# Side-chain swaps in a nanobody against an archaeal nucleotidyl transferase domain protein

The target was an archaeal polymerase nucleotidyl transferase domain-containing protein.

Target sequence: MGSPTDGLVRRLQRFRRKVAGRYKIERMILFGSYARGRTHRFSDVDLIVVSPRFRRKNISARASPLYLEWDLELPVDFLCYTPEEFEALSKRPSLVREALGEGITIPV

Starting nanobody, numbered sequentially rather than by an antibody scheme: QLQLVESGGGLVQAGGSLRLSCTASGSTYNMGWFRQGPGKEREFVAVIDATGGLTYYVDSVKGRFTISRDNAKNTLYLQMNSLKSEDTAVYYCAAVDADDPINVYWGKGTRVTVSS

Folding the sequences together gives this model.
Amino acid sequence: MGSPTDGLVRRLQRFRRKVAGRYKIERMILFGSYARGRTHRFSDVDLIVVSPRFRRKNISARASPLYLEWDLELPVDFLCYTPEEFEALSKRPSLVREALGEGITIPV
Amino acid sequence: QLQLVESGGGLVQAGGSLRLSCTASGSTYNMGWFRQGPGKEREFVAVIDATGGLTYYVDSVKGRFTISRDNAKNTLYLQMNSLKSEDTAVYYCAAVDADDPINVYWGKGTRVTVSS
């Protein structure tokens, strides 16, 4: 019943709810191999996370709190953007534009 | 504010073992280890939840490193076995601020050098 991606989306929704109050998450988008349904046992969960709380923080400072809360026991890669960065990247060739086309938005 | 103090780093030959410790000045929720190699950004290594029941590791250390905690001593551990030169880094203890989760408390780090 349901694809492996459907199960993953439900688990990611729980994760989003777990961290949402702490980060004021505006968007969480699953992209890459899991979003395309082309997974193998070593596939990463590729996640875009958008939050105004990332302003004035470097890449590691943005992702570190998310890694500290990660509980799905799967390889994960967080791409963390401010809303302004996300909007700018959406307007040109980028992983963000690819994710908007092929990704799965993770609901609250 | 919460203070985190790491210890246990040093020089070790490839294939060797080290155990890192991090003592917190108070109670913590999730805690983890990060590391920063020469010329690299700080990267995630391992995390353990407040109970000690759930752990997660970056793939490159899985099977070689074990994270654990002793809540009675407010202490986090990292047992590092089968060390490789790629594990050379400053290792940082981290904990999530319970009042504002975007804030992470960091220790000052402990240096691990793995020689071949």

The structures and effects on binding described here all came from a prediction model, and none was measured at the bench.

## V96->L

The first candidate lengthened V96, a CDR3 residue that rested against target L68, to leucine. The modelled interface improved, and this became the working design. L96 kept target L68 and also reached P65 and E69 on the same helix, so the extra carbon probably filled space that valine had left open.

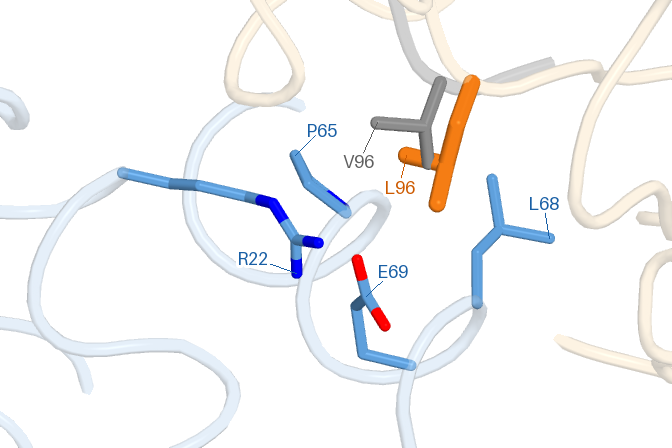
V96->L beside target R22, P65, L68 and E69, with the old side chain gray, the new one orange and target residues blue. Throughout, dashed lines are the polar contacts of just the one model drawn; the text follows the consensus of the predictions, so the two can differ.

## V47->I/T55->N

These swaps lay on either side of the CDR2 hairpin, where V47 met target L68 and T55 grazed target E73. The candidate scored below the working design. Both new residues kept the same partners, so the contacts did not explain the loss, and neither swap could be singled out.

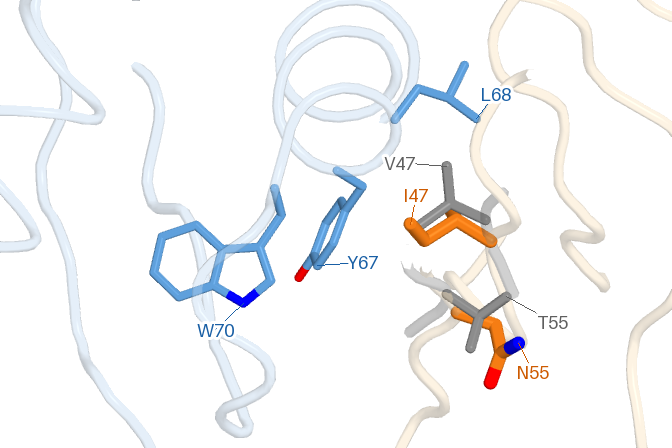
V47->I/T55->N with target Y67, L68 and W70.

## G32->K/L54->P

G32, at the end of CDR1, just brushed target L68, while L54 in CDR2 lay against target D71 and E73. With lysine and proline there, the nanobody was far less likely to bind, by the model, and could not be placed reliably. Lysine may have found no room beside the target helix, or proline may have distorted CDR2.

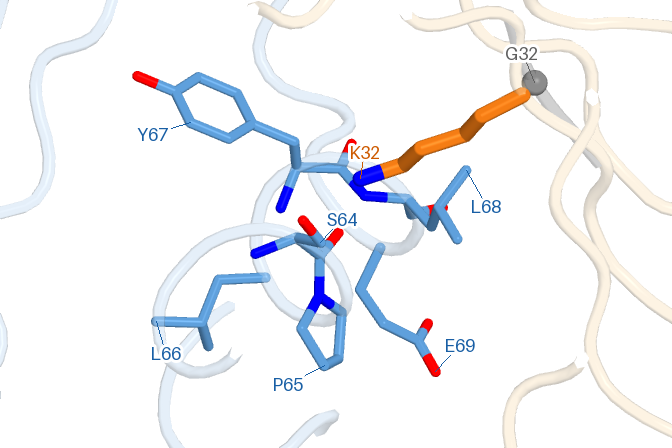
G32->K overlaid on the earlier design's pose, with target S64 through E69.

## V104->I

Near the end of CDR3, V104 sat against target S64, P65 and L68. Isoleucine added a single carbon, and the modelled interface deteriorated. I104 touched the same residues, which suggested that valine already filled the available space.

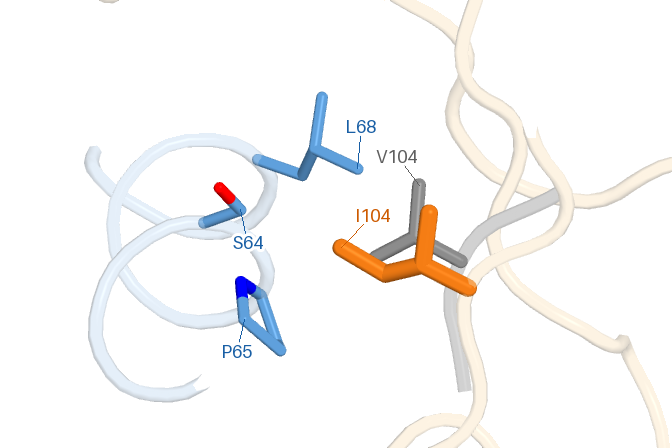
V104->I with target S64, P65 and L68.

## I102->E

This swap put a charge on CDR3 residue I102, which had leaned on target Y23 and R53. The candidate scored about level with the working design and was not kept. E102 lay against target R22 and formed a salt bridge with R53, while binder F34 picked up target Y67. The new ion pair may simply have offset the lost hydrophobic packing.

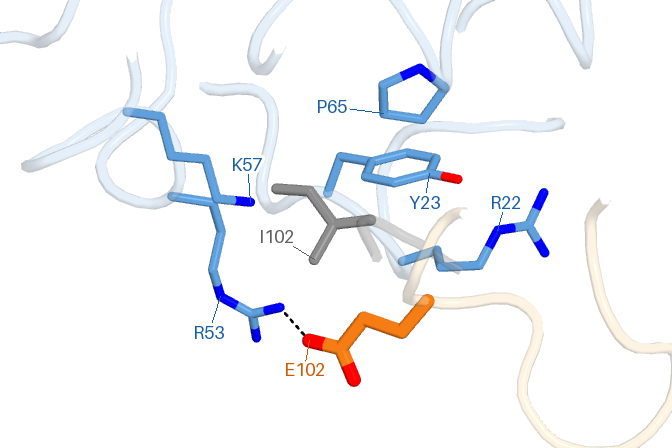
I102->E with target R22, Y23, R53, K57 and P65.

## N30->W/V104->N

N30 in CDR1 hydrogen-bonded to the backbone of target L68, and V104 covered target S64, P65 and L68. Replacing both made the modelled interface deteriorate sharply, leaving no dependable pose. Losing the hydrogen bond, adding a bulky ring or setting an amide on a largely nonpolar patch could each have been responsible.

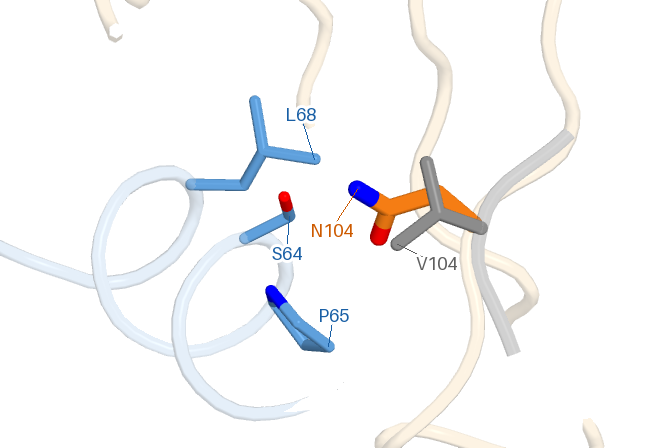
V104->N overlaid on the earlier design's pose, with target S64, P65 and L68.

## Y56->F

Y56, on the strand leaving CDR2, contacted target W70, E73 and L74 and hydrogen-bonded to the L74 backbone. Removing its hydroxyl left the nanobody about as likely to bind, by the model, and tyrosine stayed. F56 lost the hydrogen bond but held the other contacts and added target P75, so the hydroxyl seemed to contribute little on balance.

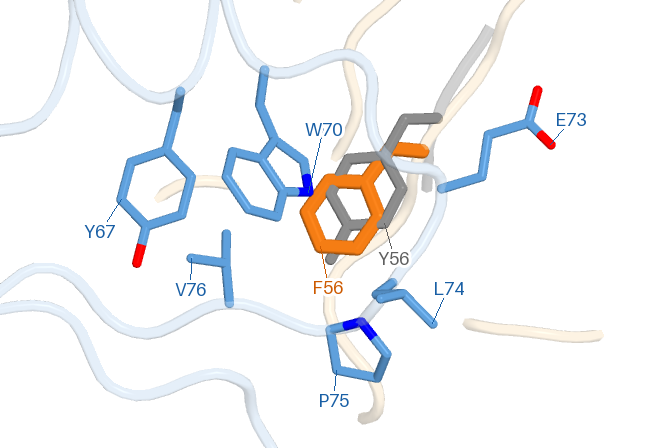
Y56->F with target Y67, W70 and E73 through V76.

## Y56->I/D99->E

Here Y56 gave up the ring that lay on target W70, E73 and L74, along with its backbone hydrogen bond. D99, a CDR3 residue with no consistent target partner, became glutamate. The candidate scored above the working design, and both swaps were carried forward.

I56 nestled along the target loop from W70 through E73, and binder F34 gained target Y67. E99 still had no steady contact. A closer fit of the compact isoleucine to the loop was therefore the likelier explanation, although neither swap was tested alone.

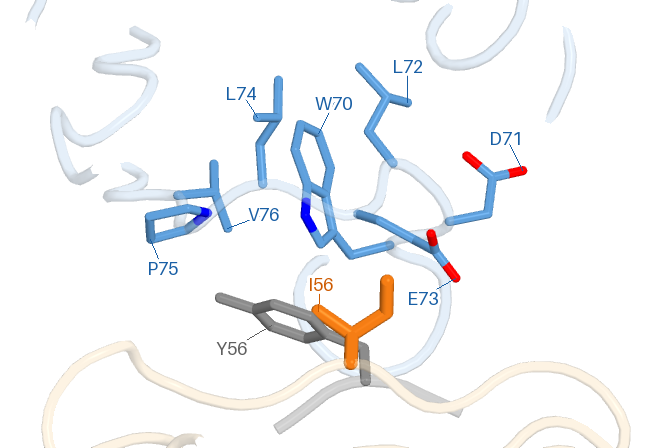
Y56->I with the target loop from W70 through V76.

## V104->Y

A tyrosine replaced the small V104 over target S64, P65 and L68. By the model, this candidate was less likely to bind. Y104 hydrogen-bonded to the backbone of target A61 and kept P65, but let go of S64 and L68. The ring was probably too large to sit where valine had.

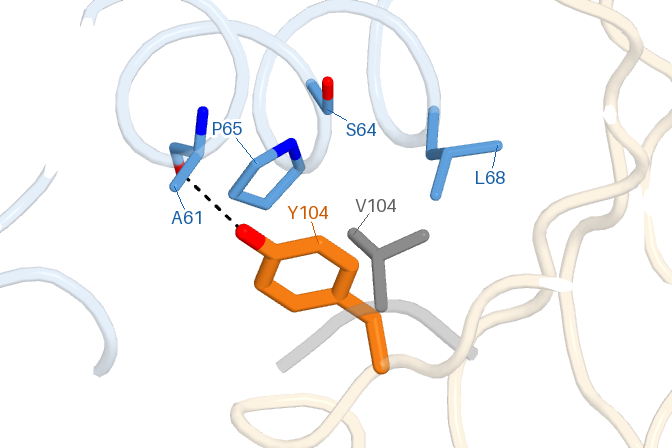
V104->Y with target A61, S64, P65 and L68.

## Y29->Q/L96->K

Y29 in CDR1 hydrogen-bonded to target E69, and L96 lay across target P65, L68 and E69. The double swap scored far below the working design. Q29 made no lasting contact. K96 kept target L68 and formed a salt bridge with E69, but lost P65 and came close to the positive R22. Elsewhere, binder L54 met target E73, and binder D59 approached the like-charged target D44. Repulsion, poorer packing and the missing hydrogen bond may together have outweighed the salt bridge.

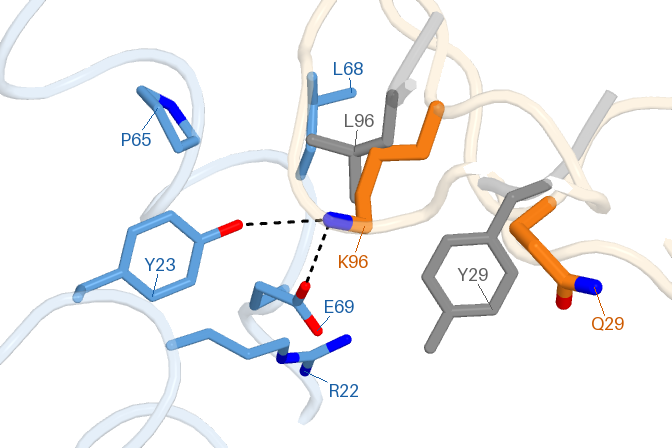
Y29->Q/L96->K with target R22, Y23, P65, L68 and E69.

## I56->W

I56, which followed the target loop from W70 through E73, was enlarged to tryptophan. The modelled interface deteriorated. W56 touched target W70, E73, L74 and P75 and restored the hydrogen bond to the L74 backbone, but lost D71 and L72. In CDR3, binder D100 gained a salt bridge to target R53, I102 a contact with target F54, and N103 a hydrogen bond to target K57. These additions did not compensate. Every aromatic tried at position 56 missed target D71 and L72, hinting that this part of the loop mattered.

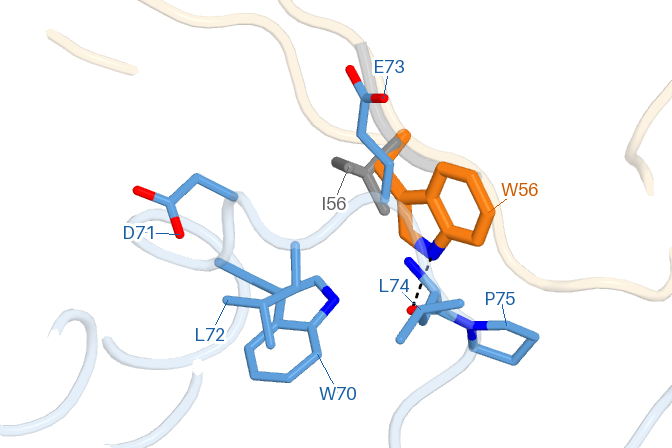
I56->W with target W70 through P75.

## M31->W

M31 in CDR1 made only glancing contact with target L68. With tryptophan there, the modelled interface was essentially unchanged, and methionine stayed. W31 reached the target no better, perhaps because this side chain pointed mostly away from it.

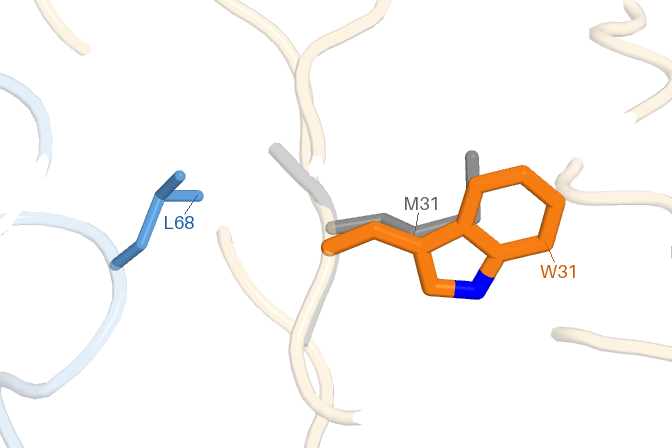
M31->W with target L68.

## M31->F

Phenylalanine was then tried in place of M31, at the fringe of target L68. It scored about the same as the working design and was not adopted. F31 also only skimmed that leucine, consistent with a peripheral position. Binder L54 gained target E73 and binder D59 neared target D44, with no evident net effect.

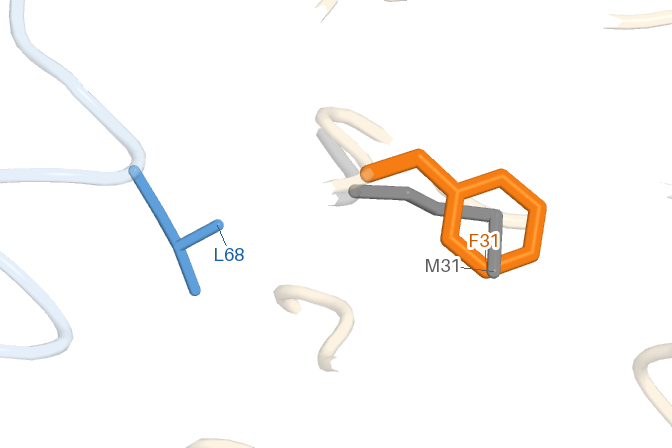
M31->F with target L68.

## N30->Q/G32->A

Each swap added one carbon in CDR1, where N30 hydrogen-bonded to the backbone of target L68 and G32 lightly touched the same residue. The candidate was much less likely to bind, by the model, and no trustworthy pose emerged. Glutamine may have overshot the hydrogen bond, or alanine may have crowded the helix. The paired change could not distinguish these possibilities.

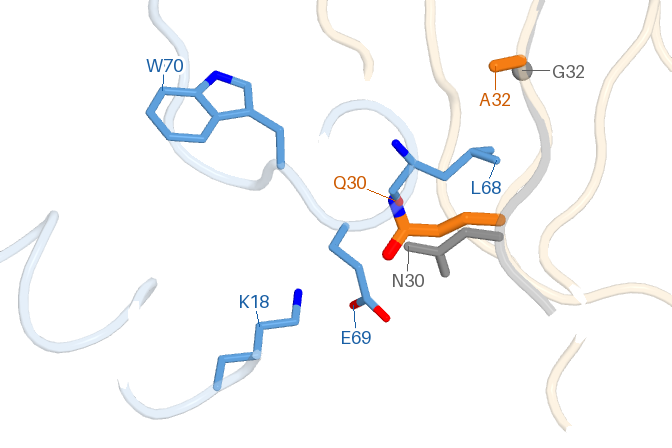
N30->Q/G32->A with target K18, L68, E69 and W70.

## I102->T

I102, lying on target Y23 and R53, became the smaller, more polar threonine. The modelled interface held roughly steady, and the working design kept isoleucine. T102 retained target Y23 and exchanged R53 for R22, while binder L54 added target E73. As with glutamate, the flexible arginines nearby probably accommodated a polar neighbor.

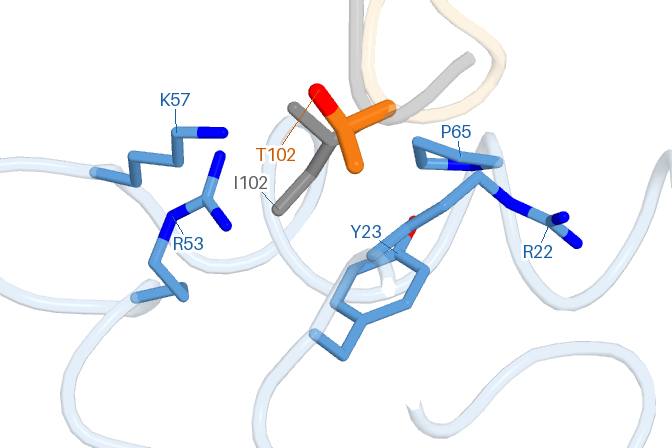
I102->T with target R22, Y23, R53, K57 and P65.

## L96->D

Aspartate took the place of L96 against target P65, L68 and E69. This candidate fell far below the working design, and the model found no convincing placement for it. A short carboxylate would probably have lost the nonpolar packing while repelling target E69.

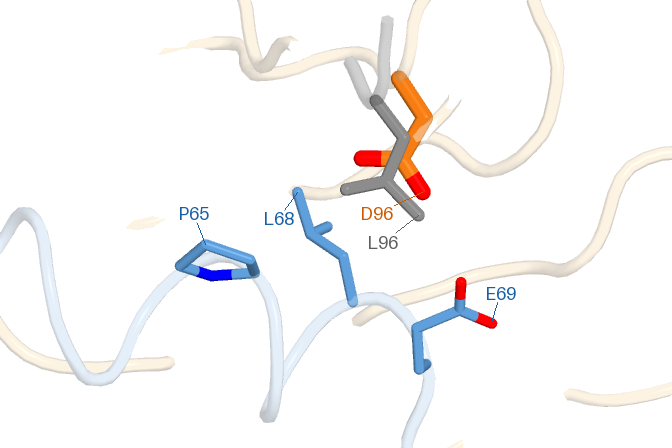
L96->D overlaid on the earlier design's pose, with target P65, L68 and E69.

## L96->Y

The same leucine, seated on target P65, L68 and E69, was changed to tyrosine. The modelled interface deteriorated severely. Y96 contacted target R22, L68 and E69 and hydrogen-bonded to the P65 backbone. Binder P101 lost its packing on target R22, its backbone hydrogen bond moved from target Y23 to R22, and binder I102 lost target Y23. The ring seemed to fit only by displacing the neighboring stretch of CDR3.

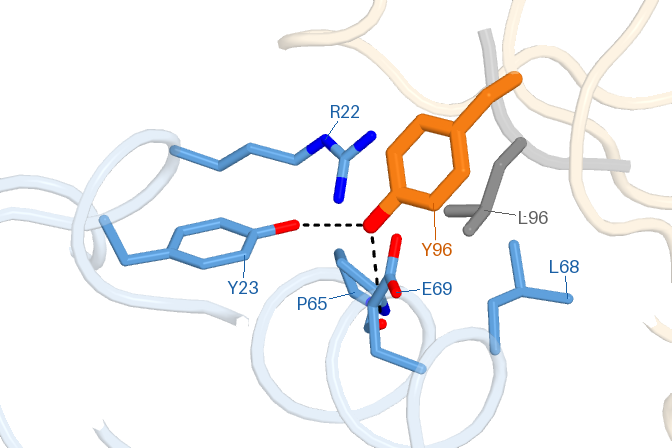
L96->Y with target R22, Y23, P65, L68 and E69.

## V96->L/Y56->I/D99->E together

The best design overall carried V96->L/Y56->I/D99->E. It scored far above the start, though its predicted interface was only moderately confident.

Final sequence: QLQLVESGGGLVQAGGSLRLSCTASGSTYNMGWFRQGPGKEREFVAVIDATGGLTIYVDSVKGRFTISRDNAKNTLYLQMNSLKSEDTAVYYCAALDAEDPINVYWGKGTRVTVSS

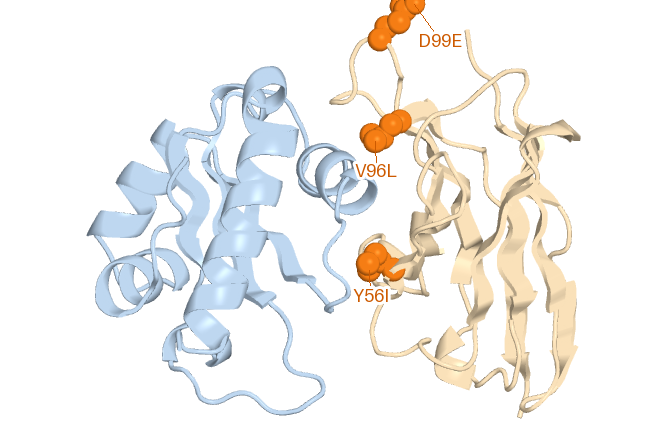
The whole final complex, with the target pale blue, the binder pale orange and side chains that differ from the start as orange spheres.

## What this target wanted from a binder

The predictions favored closely fitted nonpolar cover for the target helix from S64 to E69, centered on L68 and supplied by binder F34, F44, V47, L96, V104 and W106. Leucine did best at position 96, where valine did less well and aspartate, tyrosine and lysine (the last in a double swap) did far worse. Position 104 favored valine over larger residues.

In CDR1, the model favored keeping Y29 and N30, hydrogen-bonded to target E69 and the L68 backbone respectively, along with the tiny G32. Every candidate that altered them fared far worse, though each carried two swaps. On the target loop from W70 to E73, the favored design used binder L54 and a branched aliphatic residue at 56, where tryptophan was poorer.

Binder P101 and I102 covered target R22, Y23 and R53. Position 102 tolerated polar residues and position 31 aromatic ones, without gain. Above all, the predictions argued against charge or excess bulk facing the central helix, even when it brought a new salt bridge or hydrogen bond.